# Fitting a nanobody to a Bacteroidota thiamine biosynthesis protein

A histidine sits in the middle of this site, on a short helix with acidic residues around it and a phenylalanine-bearing strand alongside. The target is a thiamine biosynthesis protein from Bacteroidota, and the binder is a nanobody. Nobody has measured binding here; all the structures and outcomes are computational predictions.

Target sequence: MITVNVNNQNHFFSQPVGLLELLEHLDVENSGIAVAINNQVISKTLWSETVLENGSQVLIIQAAQGG

Starting nanobody: QVQLVETGGGLVQPGGSLRLSCTASGFTLGDALSRWVRQAPGKGLEWLSGIGARTGIETYADSVKGRFTISRDNAKNTLYLQMNSLQPDDTAVYFCAATITRRLLGSPSERRTRYWGQGTQVTVSS

Numbering runs sequentially along each chain, with no antibody scheme. At the start, the binder's CDR2 lies along target residues Phe12 to Gln15, CDR1 meets the helix around His25, and CDR3 reaches Glu24 and the loop from Asp27 to Asn30. Each candidate is built on the running best, initially the starting nanobody.

## 1. Glu58Tyr

Binder Glu58, in CDR2, hydrogen-bonds to target Ser14 through its backbone. For the Glu58Tyr variant, predicted affinity holds steady. Tyrosine keeps those bonds and adds some packing against Ser14, apparently too little to matter, so the swap is not kept.

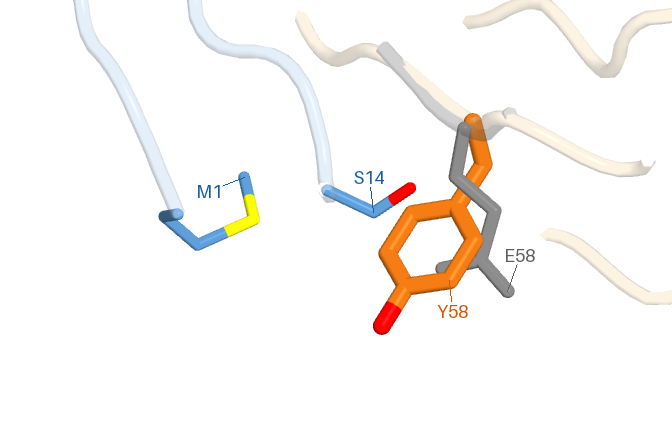
Glu58Tyr, with the old side chain in gray, the new one in orange, and target Met1 and Ser14 in blue. In every panel, a dashed line is a polar contact in that particular model; the text goes by what most predictions agree on, which may be fewer bonds.

## 2. Thr55Leu

Thr55 of CDR2 rests against target Glu21 and hydrogen-bonds to it. Compared with the running best, the binder carrying Thr55Leu shows a predicted loss of affinity. Leucine only grazes target Gln15. It has no hydroxyl to offer a carboxylate, so losing the Glu21 contact is the likely cost.

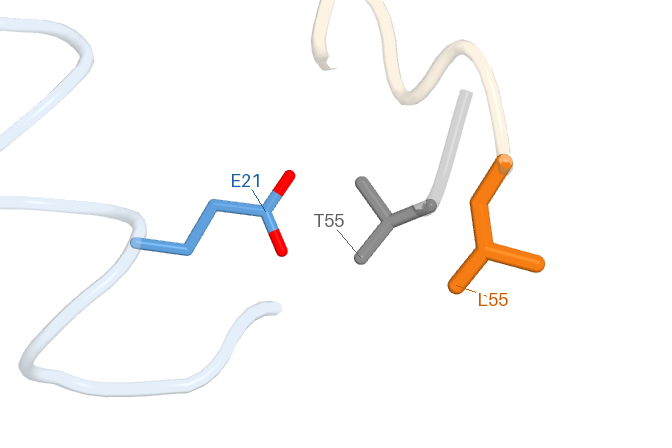
Thr55Leu, shown with target Glu21.

## 3. Arg112Ser

In CDR3, Arg112 forms a salt bridge with target Asp27 and a hydrogen bond to the backbone of Val28. Serine takes its place, and the computed outcome for binding is a decline.

Ser112 makes no lasting contact. The binder also loses the hydrogen bonds from Thr101 to target Glu24 and from Glu110 to target Asn30, plus the salt bridge from Arg114 to target Glu29. That suggests Arg112 helps seat the whole loop.

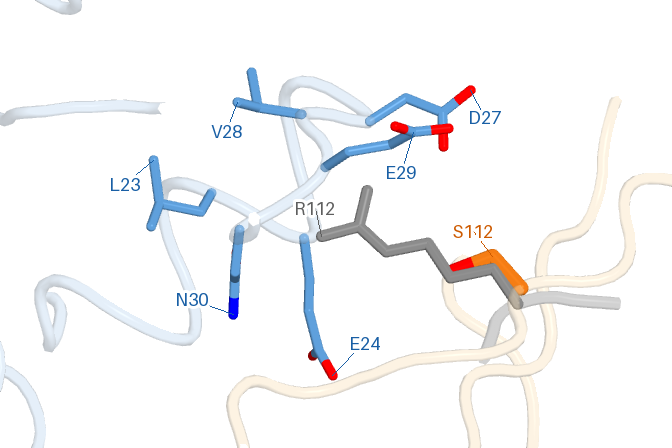
Arg112Ser, with target residues including Asp27, Val28 and Asn30.

## 4. Leu33Ile

Leu33 of CDR1 lies against target Glu24 and His25. After Leu33Ile, the binder is expected to bind as before. Isoleucine touches both residues, so a similarly sized hydrocarbon seems to do the same job. Binder Glu110 also comes near the like-charged target Glu24, with no evident net penalty. Leucine stays.

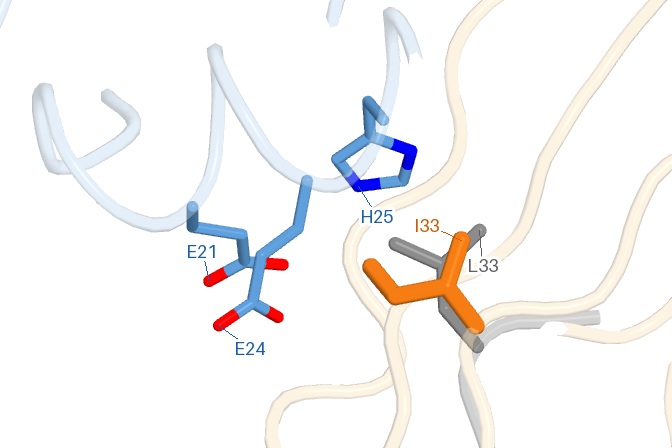
Leu33Ile beside target Glu21, Glu24 and His25.

## 5. Leu33Gly

This swap removes the binder side chain that covers target Glu24 and His25. For the Leu33Gly variant, the modelled interface binds worse. Glycine has no steady hold on the target, and a new hydrogen bond from binder Arg112 to the backbone of target Leu23 apparently cannot replace the missing packing.

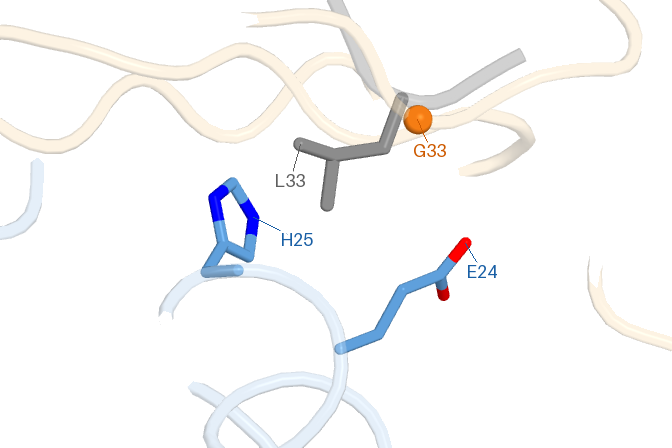
Leu33Gly beside target Glu24 and His25.

## 6. Gly52Gln

Gly52 in CDR2 only brushes target Glu21 and His25. With Gly52Gln, predicted affinity declines sharply. The complex has no reliable predicted arrangement, so there are no new contacts to read. There may be no room for glutamine here, or the loop may need glycine's backbone freedom.

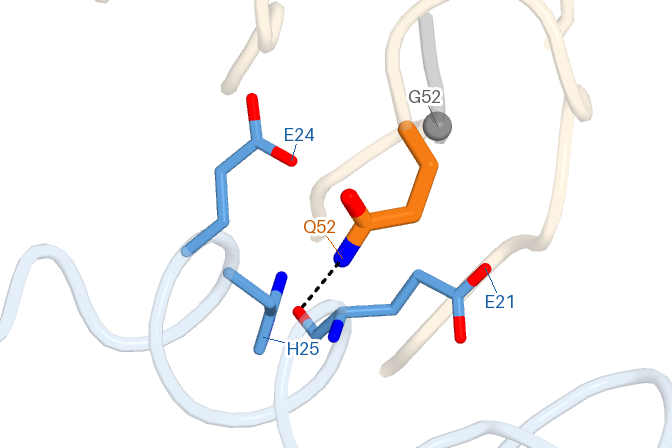
Gly52Gln, shown with target Glu21, Glu24 and His25.

## 7. Arg35Tyr

Arg35 of CDR1 leans on target Asp27. Against the running best, the binder carrying Arg35Tyr shows a large computed loss of affinity. Its placement on the target becomes uncertain. Plausibly, a rigid, neutral ring is a poor substitute for a flexible, positive side chain next to an aspartate.

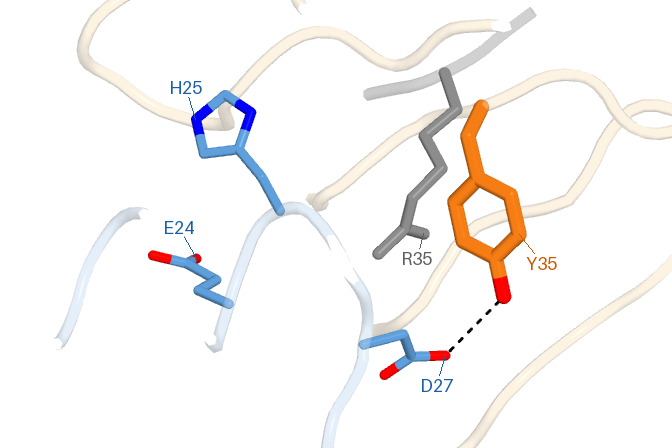
Arg35Tyr, shown with target Glu24, His25 and Asp27.

## 8. Glu58Thr

Binder Glu58, whose backbone bonds to target Ser14, now becomes threonine. The predicted outcome is a decline in binding.

The backbone bonds survive, threonine adds its own hydrogen bond to Ser14, and binder Trp47 gains one to the backbone of target His25. However, binder Ile57 comes away from target Val17. That lost hydrophobic contact may outweigh the gains, though the contacts do not settle it.

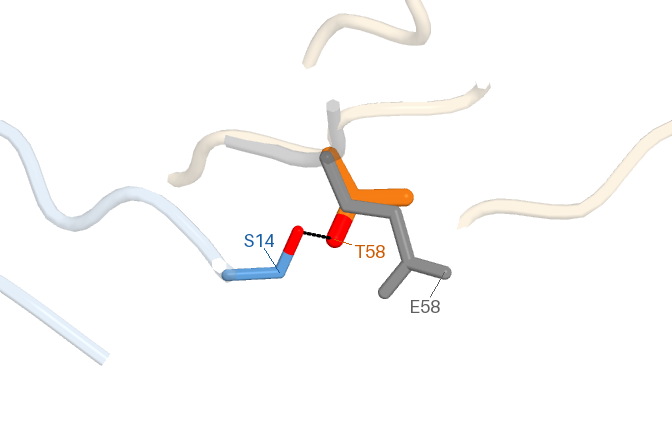
Glu58Thr next to target Ser14.

## 9. Thr101Ile

Thr101 in CDR3 hydrogen-bonds to target Glu24. After Thr101Ile, the binder is expected to bind more loosely. Isoleucine touches Glu24 without the bond, and binder Leu33 loses its contact with that glutamate. Binder Lys65 gains packing with target Met1, and binder Thr99 a bond to target Asp27, but these seem not to offset the poorer fit around Glu24.

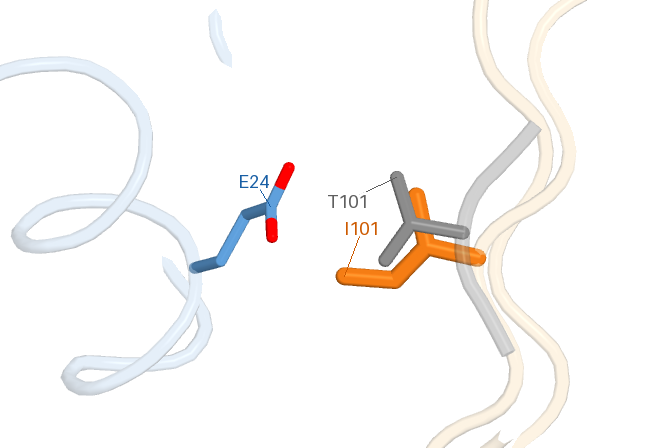
Thr101Ile next to target Glu24.

## 10. Leu33Arg

Here a long, charged side chain replaces binder Leu33, which sits on target Glu24 and His25. For the Leu33Arg variant, the interface is predicted to bind far worse. No dependable binding geometry emerges. Although acidic residues are close by, arginine is probably too long or too polar for this spot.

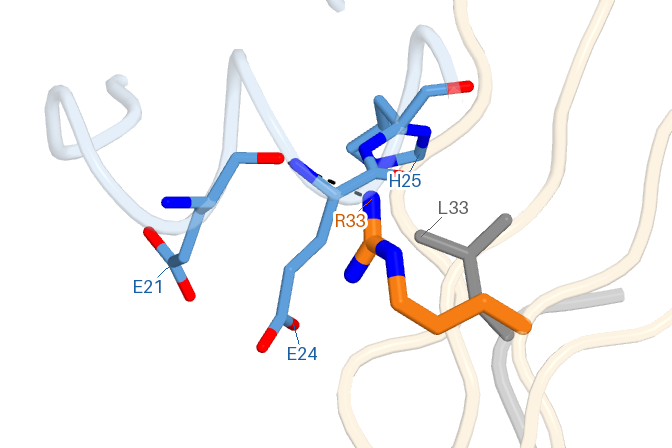
Leu33Arg, shown with target Glu21, Glu24 and His25.

## 11. Thr55Gln

Binder Thr55, the hydrogen-bond partner of target Glu21, is swapped for a longer polar residue. For the Thr55Gln variant, computed affinity declines. Like leucine, glutamine gives up Glu21 and merely skims target Gln15. Polarity alone appears insufficient: threonine's short reach probably puts its donor where the carboxylate can use it.

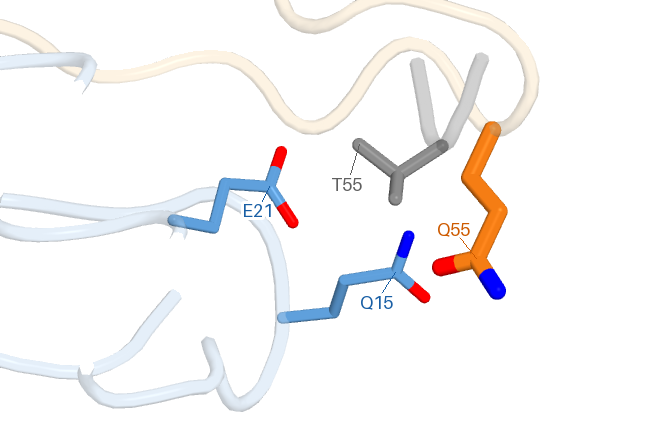
Thr55Gln, shown with target Gln15 and Glu21.

## 12. Arg103Leu

Arg103 of CDR3 makes only glancing contact with target Leu20 and Asn30. Compared with the running best, the binder carrying Arg103Leu shows no real change in predicted affinity. Leucine finds no steady partner, and arginine presumably had little to lose. The swap is not carried forward.

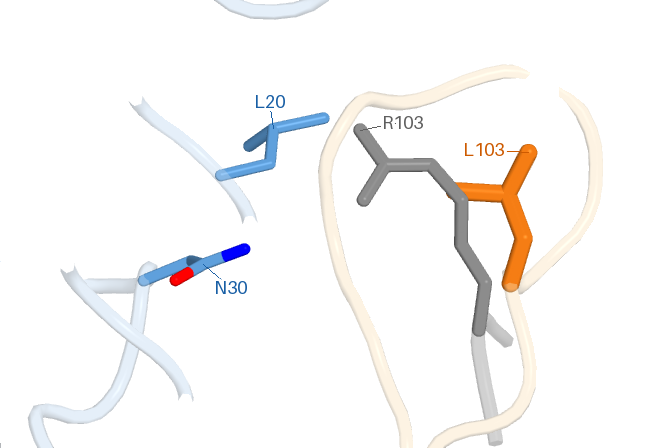
Arg103Leu, shown with target Leu20 and Asn30.

## 13. Arg112Glu

This candidate reverses the charge of binder Arg112, which holds target Asp27 and the Val28 backbone. The modelled result is a decline in binding. Glutamate does not engage the target, and the same neighbouring CDR3 bonds disappear as with serine. The shared pattern points to losing arginine as the main problem, more than to repulsion.

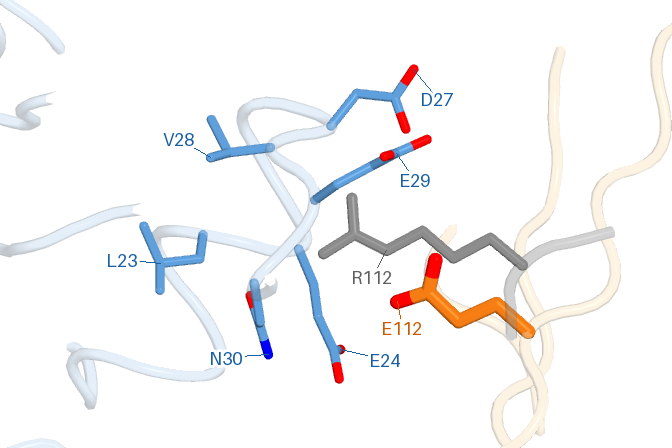
Arg112Glu, with target residues including Asp27, Val28 and Glu29.

## 14. Arg103Tyr

An aromatic ring replaces binder Arg103, which hardly reaches target Leu20 and Asn30. After Arg103Tyr, the binder is expected to bind tighter, and this candidate becomes the running best.

Tyrosine lies against target Leu20 and Glu24 and hydrogen-bonds to Glu24. Binder Thr101 trades its own bond to Glu24 for packing, and binder Glu110 gains a bond to the backbone of target Asn30. A broad ring tipped with a hydroxyl seems to suit this partly greasy, partly acidic patch in a way that neither arginine nor leucine does.

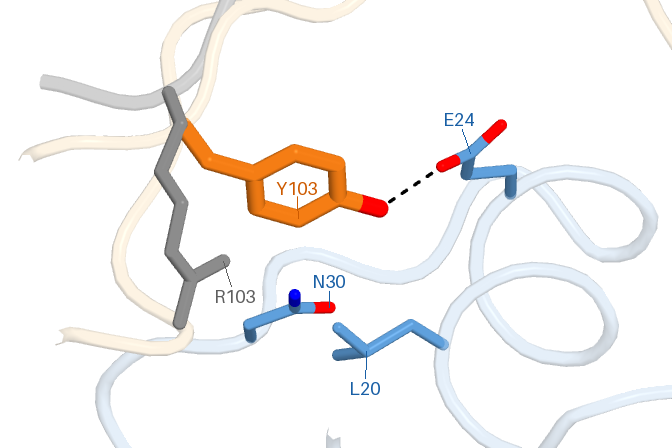
Arg103Tyr, shown with target Leu20, Glu24 and Asn30.

## 15. Thr59Ala

Thr59 of CDR2 hydrogen-bonds to the backbone of target Phe12 and nestles against Phe13 and His25. For the Thr59Ala variant, the interface is predicted to bind far better. The swap joins Arg103Tyr in the running best.

Alanine gives up the hydrogen bond but keeps the packing. Binder Arg35 leaves the backbone of target Glu24 to pack and form a salt bridge with Asp27, while binder Trp47 gains a bond to the backbone of target His25. The smaller side chain probably lets the surfaces settle together, which can be worth more than a hydrogen bond.

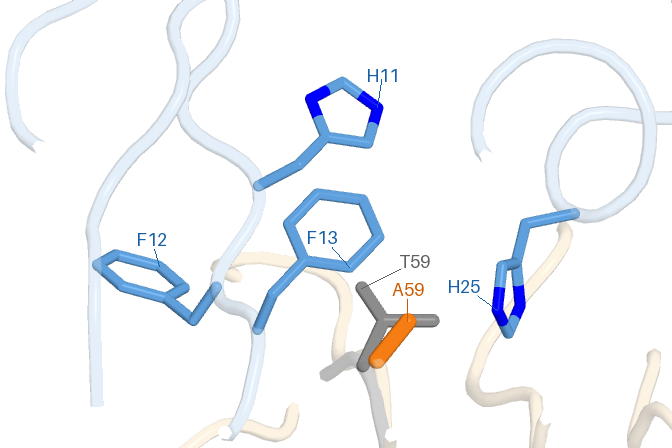
Thr59Ala among target His11, Phe12, Phe13 and His25.

## 16. Glu110Asn

Glu110 in CDR3 touches target Asn30 and bonds to its backbone. With Glu110Asn, computed affinity holds steady. Asparagine retains only faint contact with Asn30, so the original interaction appears to be worth little, perhaps because water can replace it. The running best keeps glutamate.

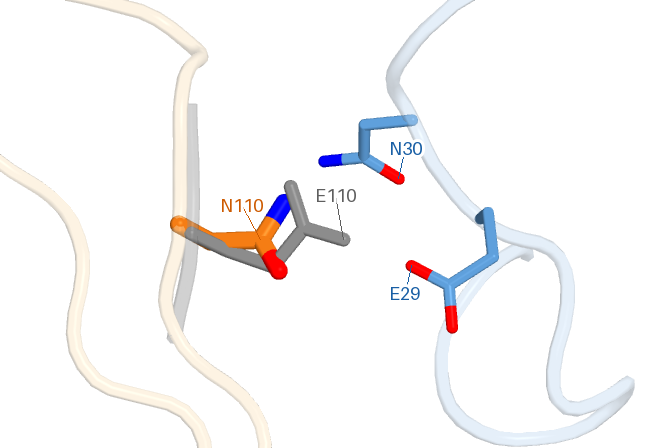
Glu110Asn, shown with target Glu29 and Asn30.

## 17. Arg112Leu

In the current running best, binder Arg112 lies along target Glu24 and hydrogen-bonds to Asn30 and the Val28 backbone. By comparison, the binder carrying Arg112Leu shows a large predicted loss of affinity.

Leucine just brushes Glu24. Binder Thr101 and Tyr103 lose their packing on target Glu24 and Leu20 respectively, and binder Pro108 loses its backbone bond to target Asn30. Again, arginine's reach and hydrogen-bond donors seem to support much of CDR3.

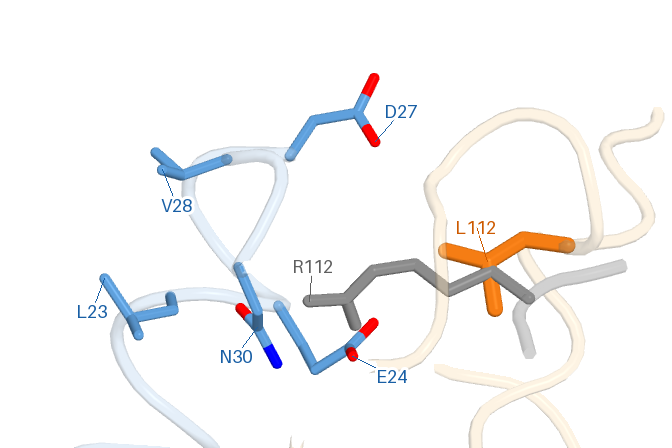
Arg112Leu, with target residues including Glu24, Val28 and Asn30.

## 18. Gly50Gln

Gly50 of CDR2, in slight contact with target His25, is changed to glutamine. The computed outcome is a steep decline in binding.

Glutamine packs against His25 and hydrogen-bonds to it. But binder Arg35 abandons target Asp27 for the Glu24 backbone, and binder Trp47 loses contact with target His11. The added bulk likely props the surfaces apart, undoing part of what Thr59Ala brings.

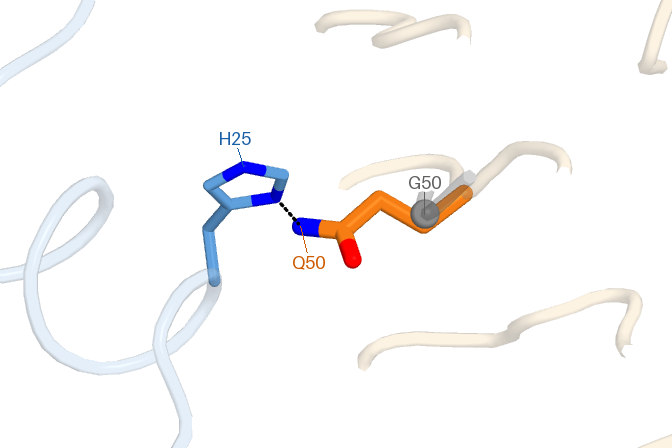
Gly50Gln next to target His25.

## 19. Leu33His

Binder Leu33 still covers target Glu24 and His25. After Leu33His, the binder is expected to bind much more loosely.

Histidine keeps both contacts and adds a hydrogen bond to His25. Meanwhile, binder Arg35 loses its packing on target Asp27, and binder Trp47 lets go of target Leu26 and the His25 backbone. The rigid, polar ring seems to fit only at its neighbours' expense.

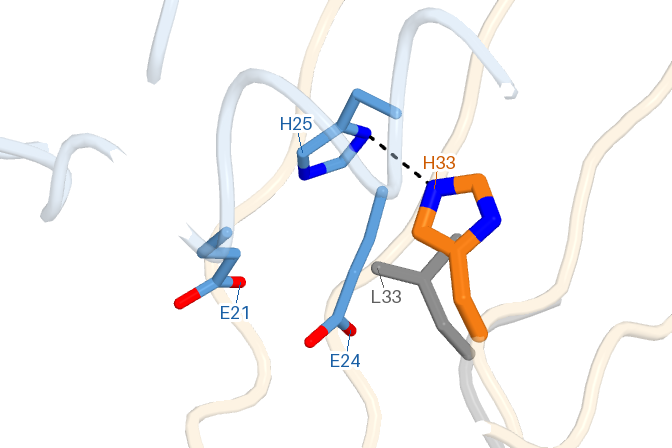
Leu33His beside target Glu21, Glu24 and His25.

## The resulting design

The best design overall is Thr59Ala + Arg103Tyr. It is predicted to bind far better than the start, with a confidently modelled interface.

Final sequence: QVQLVETGGGLVQPGGSLRLSCTASGFTLGDALSRWVRQAPGKGLEWLSGIGARTGIEAYADSVKGRFTISRDNAKNTLYLQMNSLQPDDTAVYFCAATITRYLLGSPSERRTRYWGQGTQVTVSS

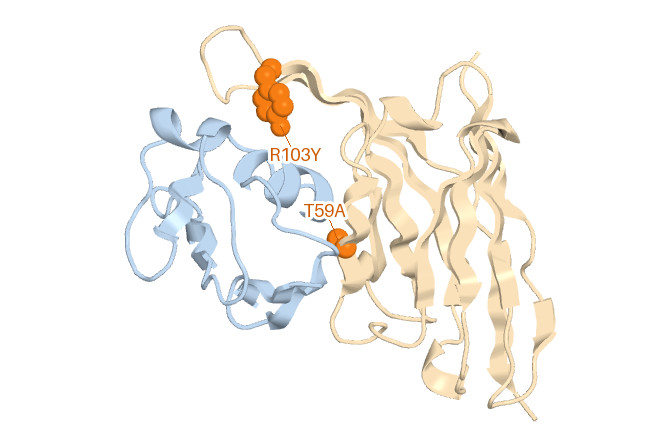
The whole final complex, with the target pale blue, the binder pale orange, and the Thr59Ala + Arg103Tyr side chains as orange spheres.

## What this target wants

Around target His25, the predictions favor a compact binder surface: alanine at 59, glycine at 50 and 52, and leucine or isoleucine at 33. Along the target's Phe12 to Ser14 stretch, the favored design pairs backbones through binder positions 58 and 60, with binder Ile57 supplying hydrophobic packing.

On the acidic helix and loop, they favor donors with suitable reach. That means binder Thr55 for target Glu21, Tyr103 and Thr101 for the target's Leu20 and Glu24 patch, Arg35 for target Asp27, and Arg112 for the target loop around Val28. Binder position 110 tolerates asparagine, and 58 tolerates tyrosine but not threonine.

The predictions argue against replacing binder Arg35, Thr55 or Arg112, putting isoleucine at 101, emptying position 33, or crowding target His25 with large polar side chains. On this surface, a new hydrogen bond is a poor trade if it unseats the contacts around it.